# Designing a minibinder against a DUF5329 family protein

The target is a DUF5329 family protein from a Gammaproteobacteria bacterium.

Target sequence: MIPKLLFVLLLGISTPAYASNQLDLQIQQLLNLVSESNCSFVRNGKTHSSRESVKHINRKYAHYEKDIDSIDSFIELTATKSLFTGKQYLVHCDDQVMPSAEWMHRKVTELGRQS

The starting design is a helical minibinder of 94 residues.

Starting sequence: NEDESDEEVNEEVRELLREVKRLLKELKKAFEKGDKEKIEELMKEIVELIIEAMKKLGLSVEELKKMMSDPNVPHDDKMEFLVMLVQKLEEAVQ

Modelled complex:
């Protein structure tokens, strides 16, 4: 009499550590693009420089670090909207205005084409 | 007060955080109006309540004090920091 046992083969799941290393690189590249931009960054109706914006993003990154597992979650949690007001962040470049999240996703796409 | 249970402390902190959240709504209104005097009054009261909550949890308050006293941090970024700190404290006392 053979007991019925479900044998689950556990395949090695090492992608989280590997993805984290790639994620750190993407985040640094994105922050460099923010820092190097000549854009204005608008939060809560106040205009901030690119330097102030990198500091703000890094504060939110430190707060959300455990919750950030992708470049999409990084953008959503650090650069999309104010927790205080609920207002989305904006980027003003030249004569164009767009949501900060949209601007950052475009930069991620551009960085992926350069690889 | 080591004789106080963890759940009793957590409930006390939840009460403090409820009042902080009420004051943050008032702070948002004052910020939208540009009422600088009211903003300063509300921020002081909020910080005092958060300090009390953090001390009840045995947490250091030095980073909070440094952030709030830094003249190079814009007011809206200080307010964002306070909201983030409340989120962390709420998680600690779920």
């Amino acid at each position: 009499m053979i007991p019925k046992l479900l044998f689950v083969l556990l395949l090695g799941i090492s992608t989280p550590a590997y993805a984290s290393n790639q994620l750190d690189l993407q985040i640094q590249q994105l922050l460099n693009l923010v820092s190097e931009s000549n854009c204005s960054f608008v939060r809560n109706g106040k205009t901030h420089s690119s330097r102030e914006s990198v500091k703000h993003i890094n504060r939110k990154y430190a707060h959300y670090e455990k919750d950030i597992d992708s470049i999409d979650s990084f953008i959503e949690l650090t650069a999309t909207k104010s927790l205080f007001t609920g207002k989305q962040y904006l980027v003003h470049c030249d004569d164009q205005v767009m949501p900060s999240a949209e601007w950052m996703h475009r930069k991620v796409t551009e960085l992926g084409r350069q690889s | 007060n080591e004789d106080e249970s963890d759940e009793e402390v957590n409930e006390e902190v939840r009460e403090l955080l409820r009042e902080v959240k009420r004051l943050l709504k008032e702070l948002k209104k004052a910020f939208e109006k540009g009422d600088k005097e009211k903003i300063e009054e509300l921020m002081k009261e909020i910080v005092e309540l958060i300090i009390e909550a953090m001390k009840k949890l045995g947490l250091s308050v030095e980073e909070l004090k440094k952030m709030m006293s830094d003249p190079n941090v814009p007011h809206d970024d200080k307010m964002e920091f306070l909201v983030m700190l409340v989120q962390k404290l709420e998680e600690a006392v779920q």

The site centres on a target loop carrying S82, L83, F84 and T85. Nearby are a helix presenting H56, R59, K60 and H63, and strands presenting R43, K46 and H48. The binder meets this surface mainly with its first and fourth helices. All structures and binding outcomes here come from computation, not experiment.

## 1. E80→D

Once E80→D is in the sequence, predicted affinity is lower. Binder E80, on the fourth helix, forms a salt bridge with target K60, rests against H56, and hydrogen bonds to S82, Y89 and the backbone of L83 and F84. Aspartate keeps these polar bonds but no longer touches H56, and binder Q87 loses its hydrogen bond to target H63. The shorter side chain may hold the same partners only at some cost to the surrounding fit. E80 stays.

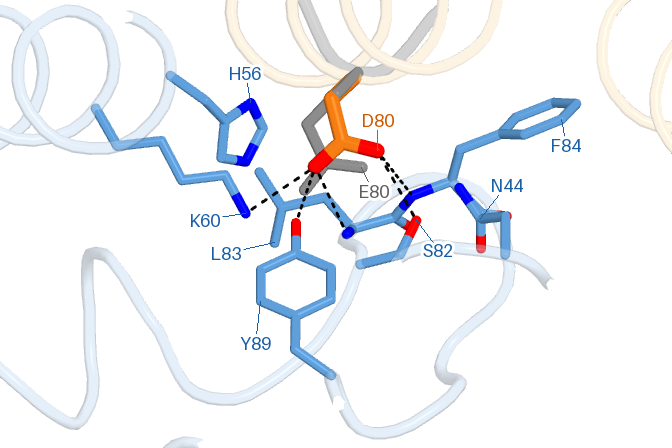
E80→D near target H56, K60, S82, L83, F84 and Y89, with the old side chain gray, the new one orange and target residues blue. Dashes in these pictures mark polar contacts in a single prediction; the text follows the consensus of the predictions, so the two can differ.

## 2. E80→I

Binding-wise, the E80→I mutant is predicted to be severely impaired. Its placement on the target is too uncertain for contacts to be read. Isoleucine has no carboxylate to pair with target K60 or accept hydrogen bonds from the loop, which probably accounts for the loss. The change is discarded.

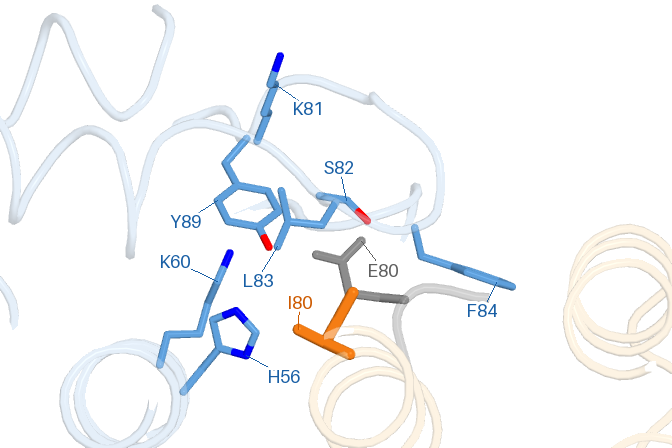
E80→I with target H56, K60, S82, L83, F84 and Y89.

## 3. L27→F

The binder is changed by L27→F, and the model predicts weaker binding. Binder L27 lies on the first helix against target F84. Phenylalanine also touches that ring, but neighbouring binder K28 loses its hold on target T85, and binder D76 loses a hydrogen bond to target H48. The extra bulk may disturb how the helix sits against the loop. L27 is retained.

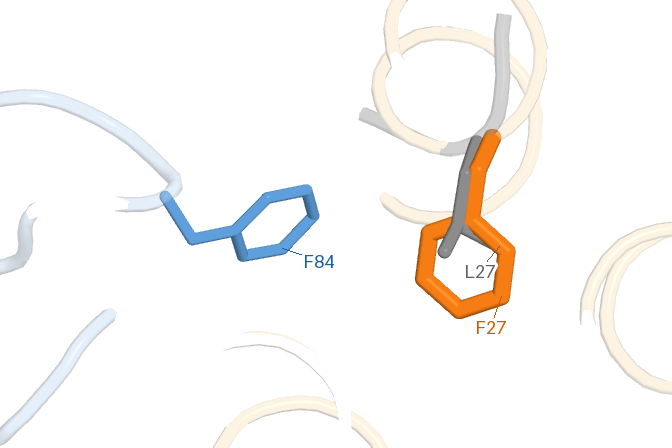
L27→F beside target F84.

## 4. E80→L

With E80→L in the sequence, expected affinity falls sharply. No reliable bound arrangement emerges. Leucine is close to glutamate in size, but filling the space is apparently no substitute for the charge and hydrogen bonds. The best design so far keeps E80.

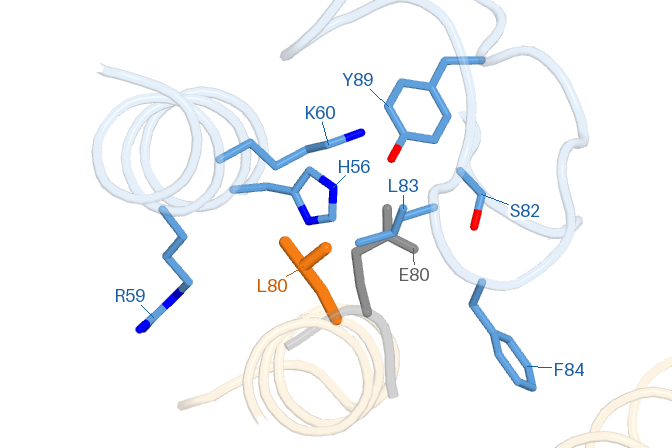
E80→L with target H56, R59, K60, S82, L83, F84 and Y89.

## 5. L27→I

In predicted binding, the L27→I mutant is essentially unchanged. Isoleucine touches target F84 as leucine does, although the binder settles in a shifted position. Binder K28 trades its backbone hydrogen bond from target T85 to F84, binder D76 gains one to target N44, and binder F31 leaves N44. These exchanges seem to balance, and the change is not carried forward.

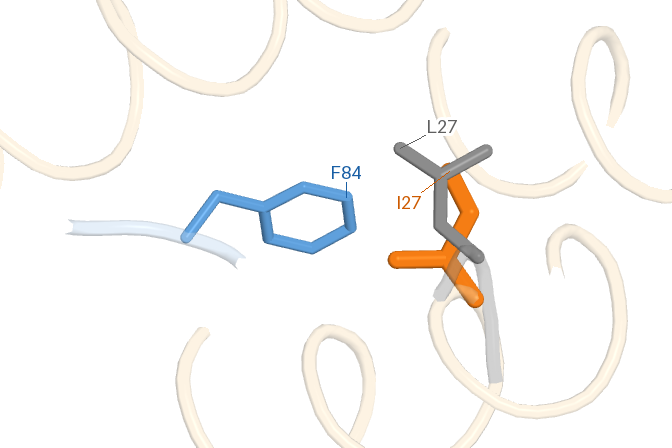
L27→I beside target F84.

## 6. L27→H

The change is L27→H, and what follows is a large impairment in predicted binding. Histidine still touches target F84, and the only loss is between binder F31 and target K46, so the contacts hardly explain the size of the drop. A polar ring may be costly to bury where a hydrocarbon side chain sat. Leucine remains.

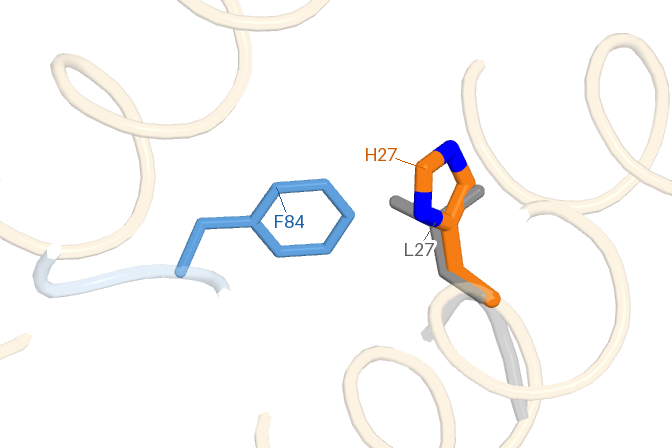
L27→H beside target F84.

## 7. Q87→L

Once Q87→L is in place, computed affinity stays about the same. Binder Q87, on the fourth helix, hydrogen bonds to target H63, whereas leucine merely grazes target L83. Elsewhere, binder M84 gains contact with target Y64 and binder D76 loses its bond to target H48. The glutamine's hydrogen bond appears dispensable, or is offset by the new packing. Q87 stays.

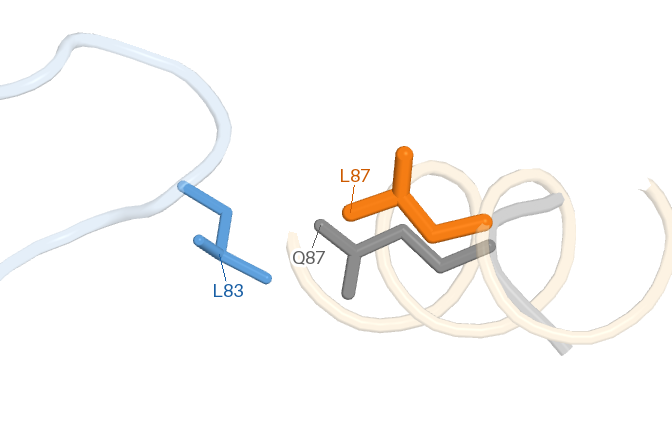
Q87→L beside target L83.

## 8. E80→F

For binding, the E80→F mutant is modelled as far poorer. The prediction cannot place the binder with any certainty. Like isoleucine and leucine, phenylalanine offers nothing to replace the salt bridge with target K60 or the hydrogen bonds, the likely common cause. The change is dropped.

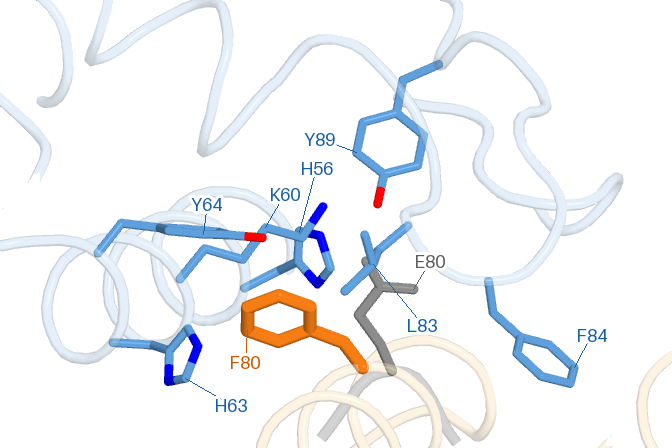
E80→F with target H56, K60, H63, Y64, L83, F84 and Y89.

## 9. L24→Y

The binder receives L24→Y, and predicted binding weakens. Position 24, a turn before L27 on the first helix, only brushes target F84 with either side chain. In the mutant, binder K28 loses target T85 and binder F31 loses target K46. Tyrosine adds bulk without a firm contact of its own and may unsettle the helix. L24 is kept.

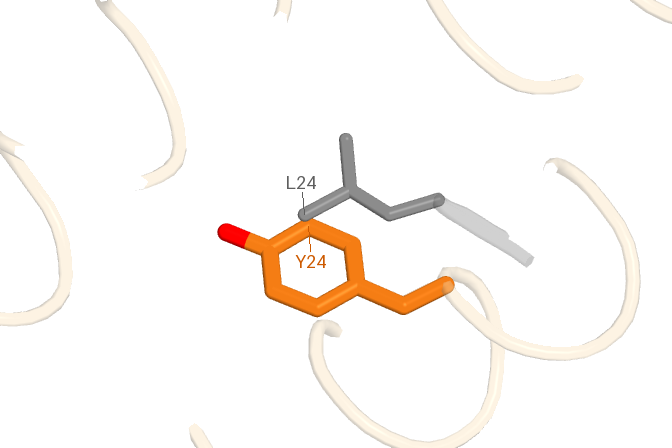
L24→Y, with no target residue close enough to be drawn.

## 10. K28→L

Once K28→L is in the sequence, predicted affinity is higher. Binder K28 lies against target F84 and T85 and hydrogen bonds to the T85 backbone. Leucine keeps both side-chain contacts and gives up the bond, while binder F31 loses touch with target K46. No added contact explains the gain. Plausibly, leucine covers this largely nonpolar patch without the cost of partly burying a charge. This mutant becomes the best design so far.

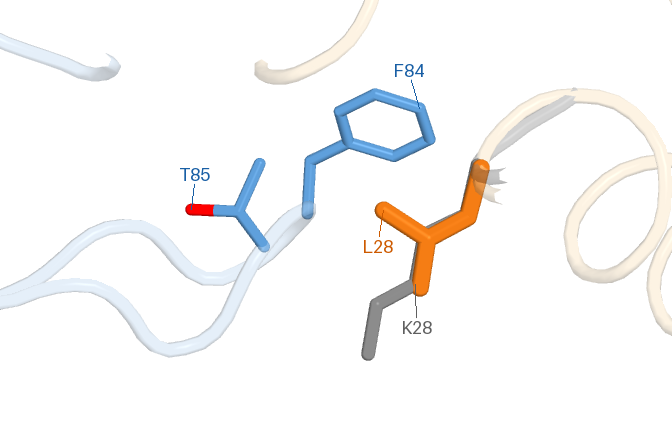
K28→L beside target F84 and T85.

## 11. E80→D

Binding-wise, E80→D on the design carrying L28 is predicted to be impaired. Aspartate keeps the salt bridge with target K60 and the bonds to the loop, and even adds one to target Y89. As in the first mutant, however, contact with target H56 disappears, along with the bond from binder Q87 to target H63. The repeat suggests that length matters as well as charge. E80 stays.

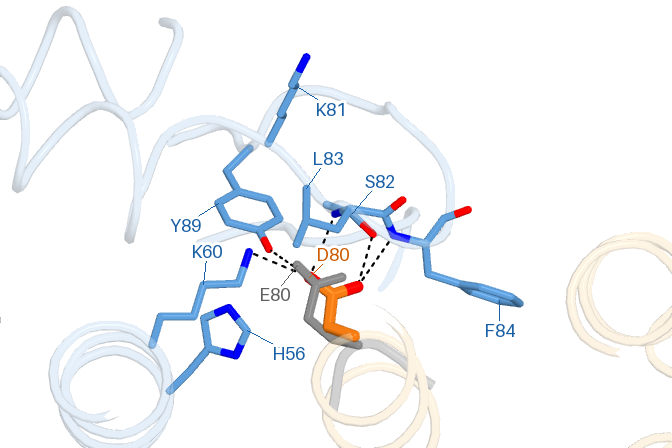
E80→D with target H56, K60, S82, L83, F84 and Y89.

## 12. E91→D

The binder is changed by E91→D, with no net effect expected on binding. Position 91 is near the end of the fourth helix, and neither acid makes a lasting contact with the target. The shortening that is costly at position 80 probably matters little without a partner to reach. The change is not adopted.

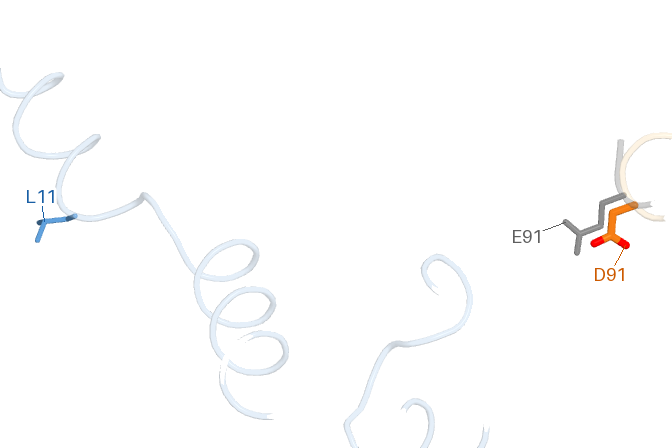
E91→D with target L11.

## 13. L27→A

With L27→A in the sequence, computed affinity rises. Alanine is small but still touches target F84. Binder E80 now hydrogen bonds to target H56 instead of just resting against it and gives up its bond to S82, while binder P74 leaves target H48.

Alanine suits a helix, and its methyl group may leave F84 more room to settle. That reading fits the other mutants here, in which similar-sized isoleucine is neutral and the bulkier or more polar rings do worse. The best design so far now carries both A27 and L28.

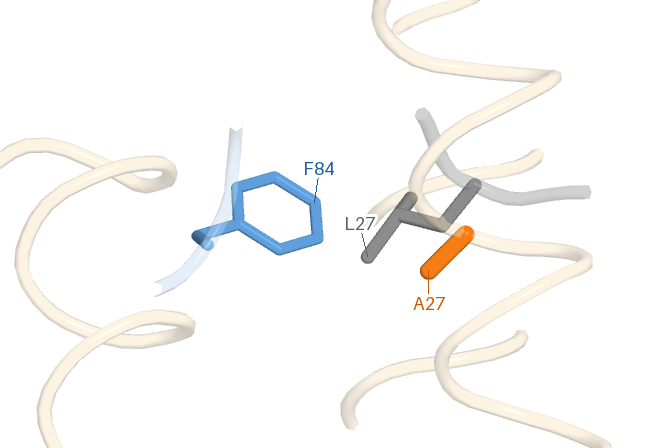
L27→A beside target F84.

## 14. M67→V

In modelled binding, the M67→V mutant is weaker. In the best design so far, binder M67 extends from the third helix to lie against target R59. Valine makes no persistent contact, probably because it is too short to reach the arginine, and its branching is also less suited to a helix. M67 is retained.

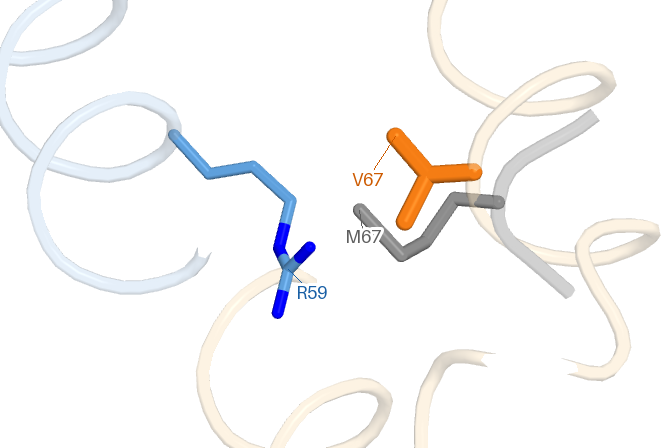
M67→V with target R59.

## 15. E80→D

E80→D is made on the design carrying A27 and L28, and what follows is lower predicted affinity. Aspartate keeps the salt bridge with target K60 and gains hydrogen bonds to S82 and the F84 backbone, but loses those to H56 and Y89. In every background tried, the shorter acid loses H56, which suggests it cannot span both the target's helix and its loop as glutamate does. E80 stays.

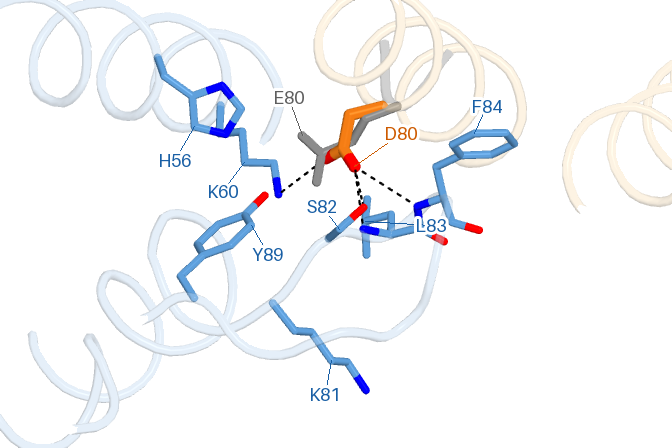
E80→D with target H56, K60, S82, L83, F84 and Y89.

## 16. D6→T

Once D6→T is in the sequence, expected affinity is about the same. Binder D6, early in the first helix, touches target M1 and hydrogen bonds to its backbone. Threonine holds no regular contact. Chain ends are often mobile, so this interaction may contribute little. D6 is left in place.

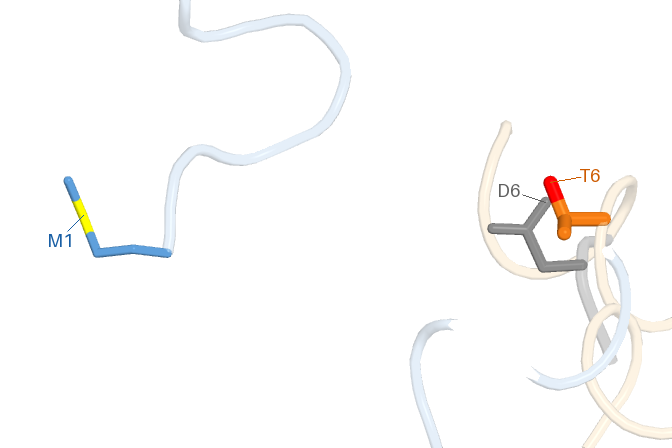
D6→T with target M1.

## 17. E80→I

Binding-wise, E80→I on the design carrying A27 and L28 is predicted to be greatly impaired. This time contacts can be read: isoleucine sits against target H56 and L83, but the salt bridge with K60 and the hydrogen bonds to H56, Y89 and the L83 backbone are gone. Binder K88 also loses target H63. Nonpolar contact apparently cannot repay the loss of this polar network, and the change is discarded.

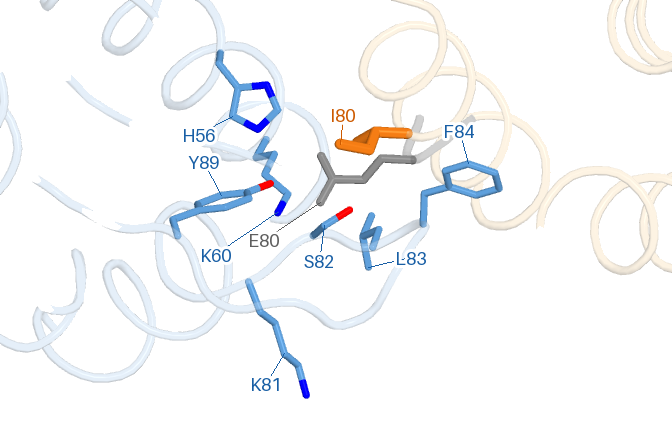
E80→I with target H56, K60, S82, L83, F84 and Y89.

## The final design

The best design overall carries K28→L and L27→A. It is predicted to bind better than the starting design, and its interface is modelled with confidence.

Final sequence: NEDESDEEVNEEVRELLREVKRLLKEALKAFEKGDKEKIEELMKEIVELIIEAMKKLGLSVEELKKMMSDPNVPHDDKMEFLVMLVQKLEEAVQ

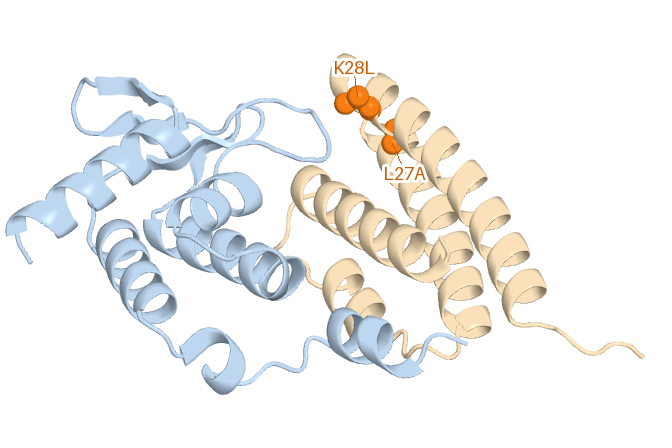
The final complex, with the target pale blue, the binder pale orange and the side chains that differ from the start as orange spheres.

## What this target wants from a binder

Above all, the predictions favor glutamate at binder position 80, where it pairs with target K60 and hydrogen bonds to H56, Y89 and the loop backbone. They also favor a nonpolar surface around target F84 and T85, with small alanine at binder position 27 beside leucine at 28. At position 67, methionine, which reaches target R59, is preferred to valine.

In the final model, binder F31, M79, V83 and M84 extend the nonpolar cover over the loop, while binder D76, D77 and K88 form salt bridges with target K46, R43 and D67, respectively. These positions are not varied, so their value is inferred from structure alone. Binder positions 6, 87 and 91 tolerate the changes tried.

The predictions argue against hydrophobic residues or a shorter acid at binder position 80, phenylalanine and especially histidine at 27, and tyrosine at 24.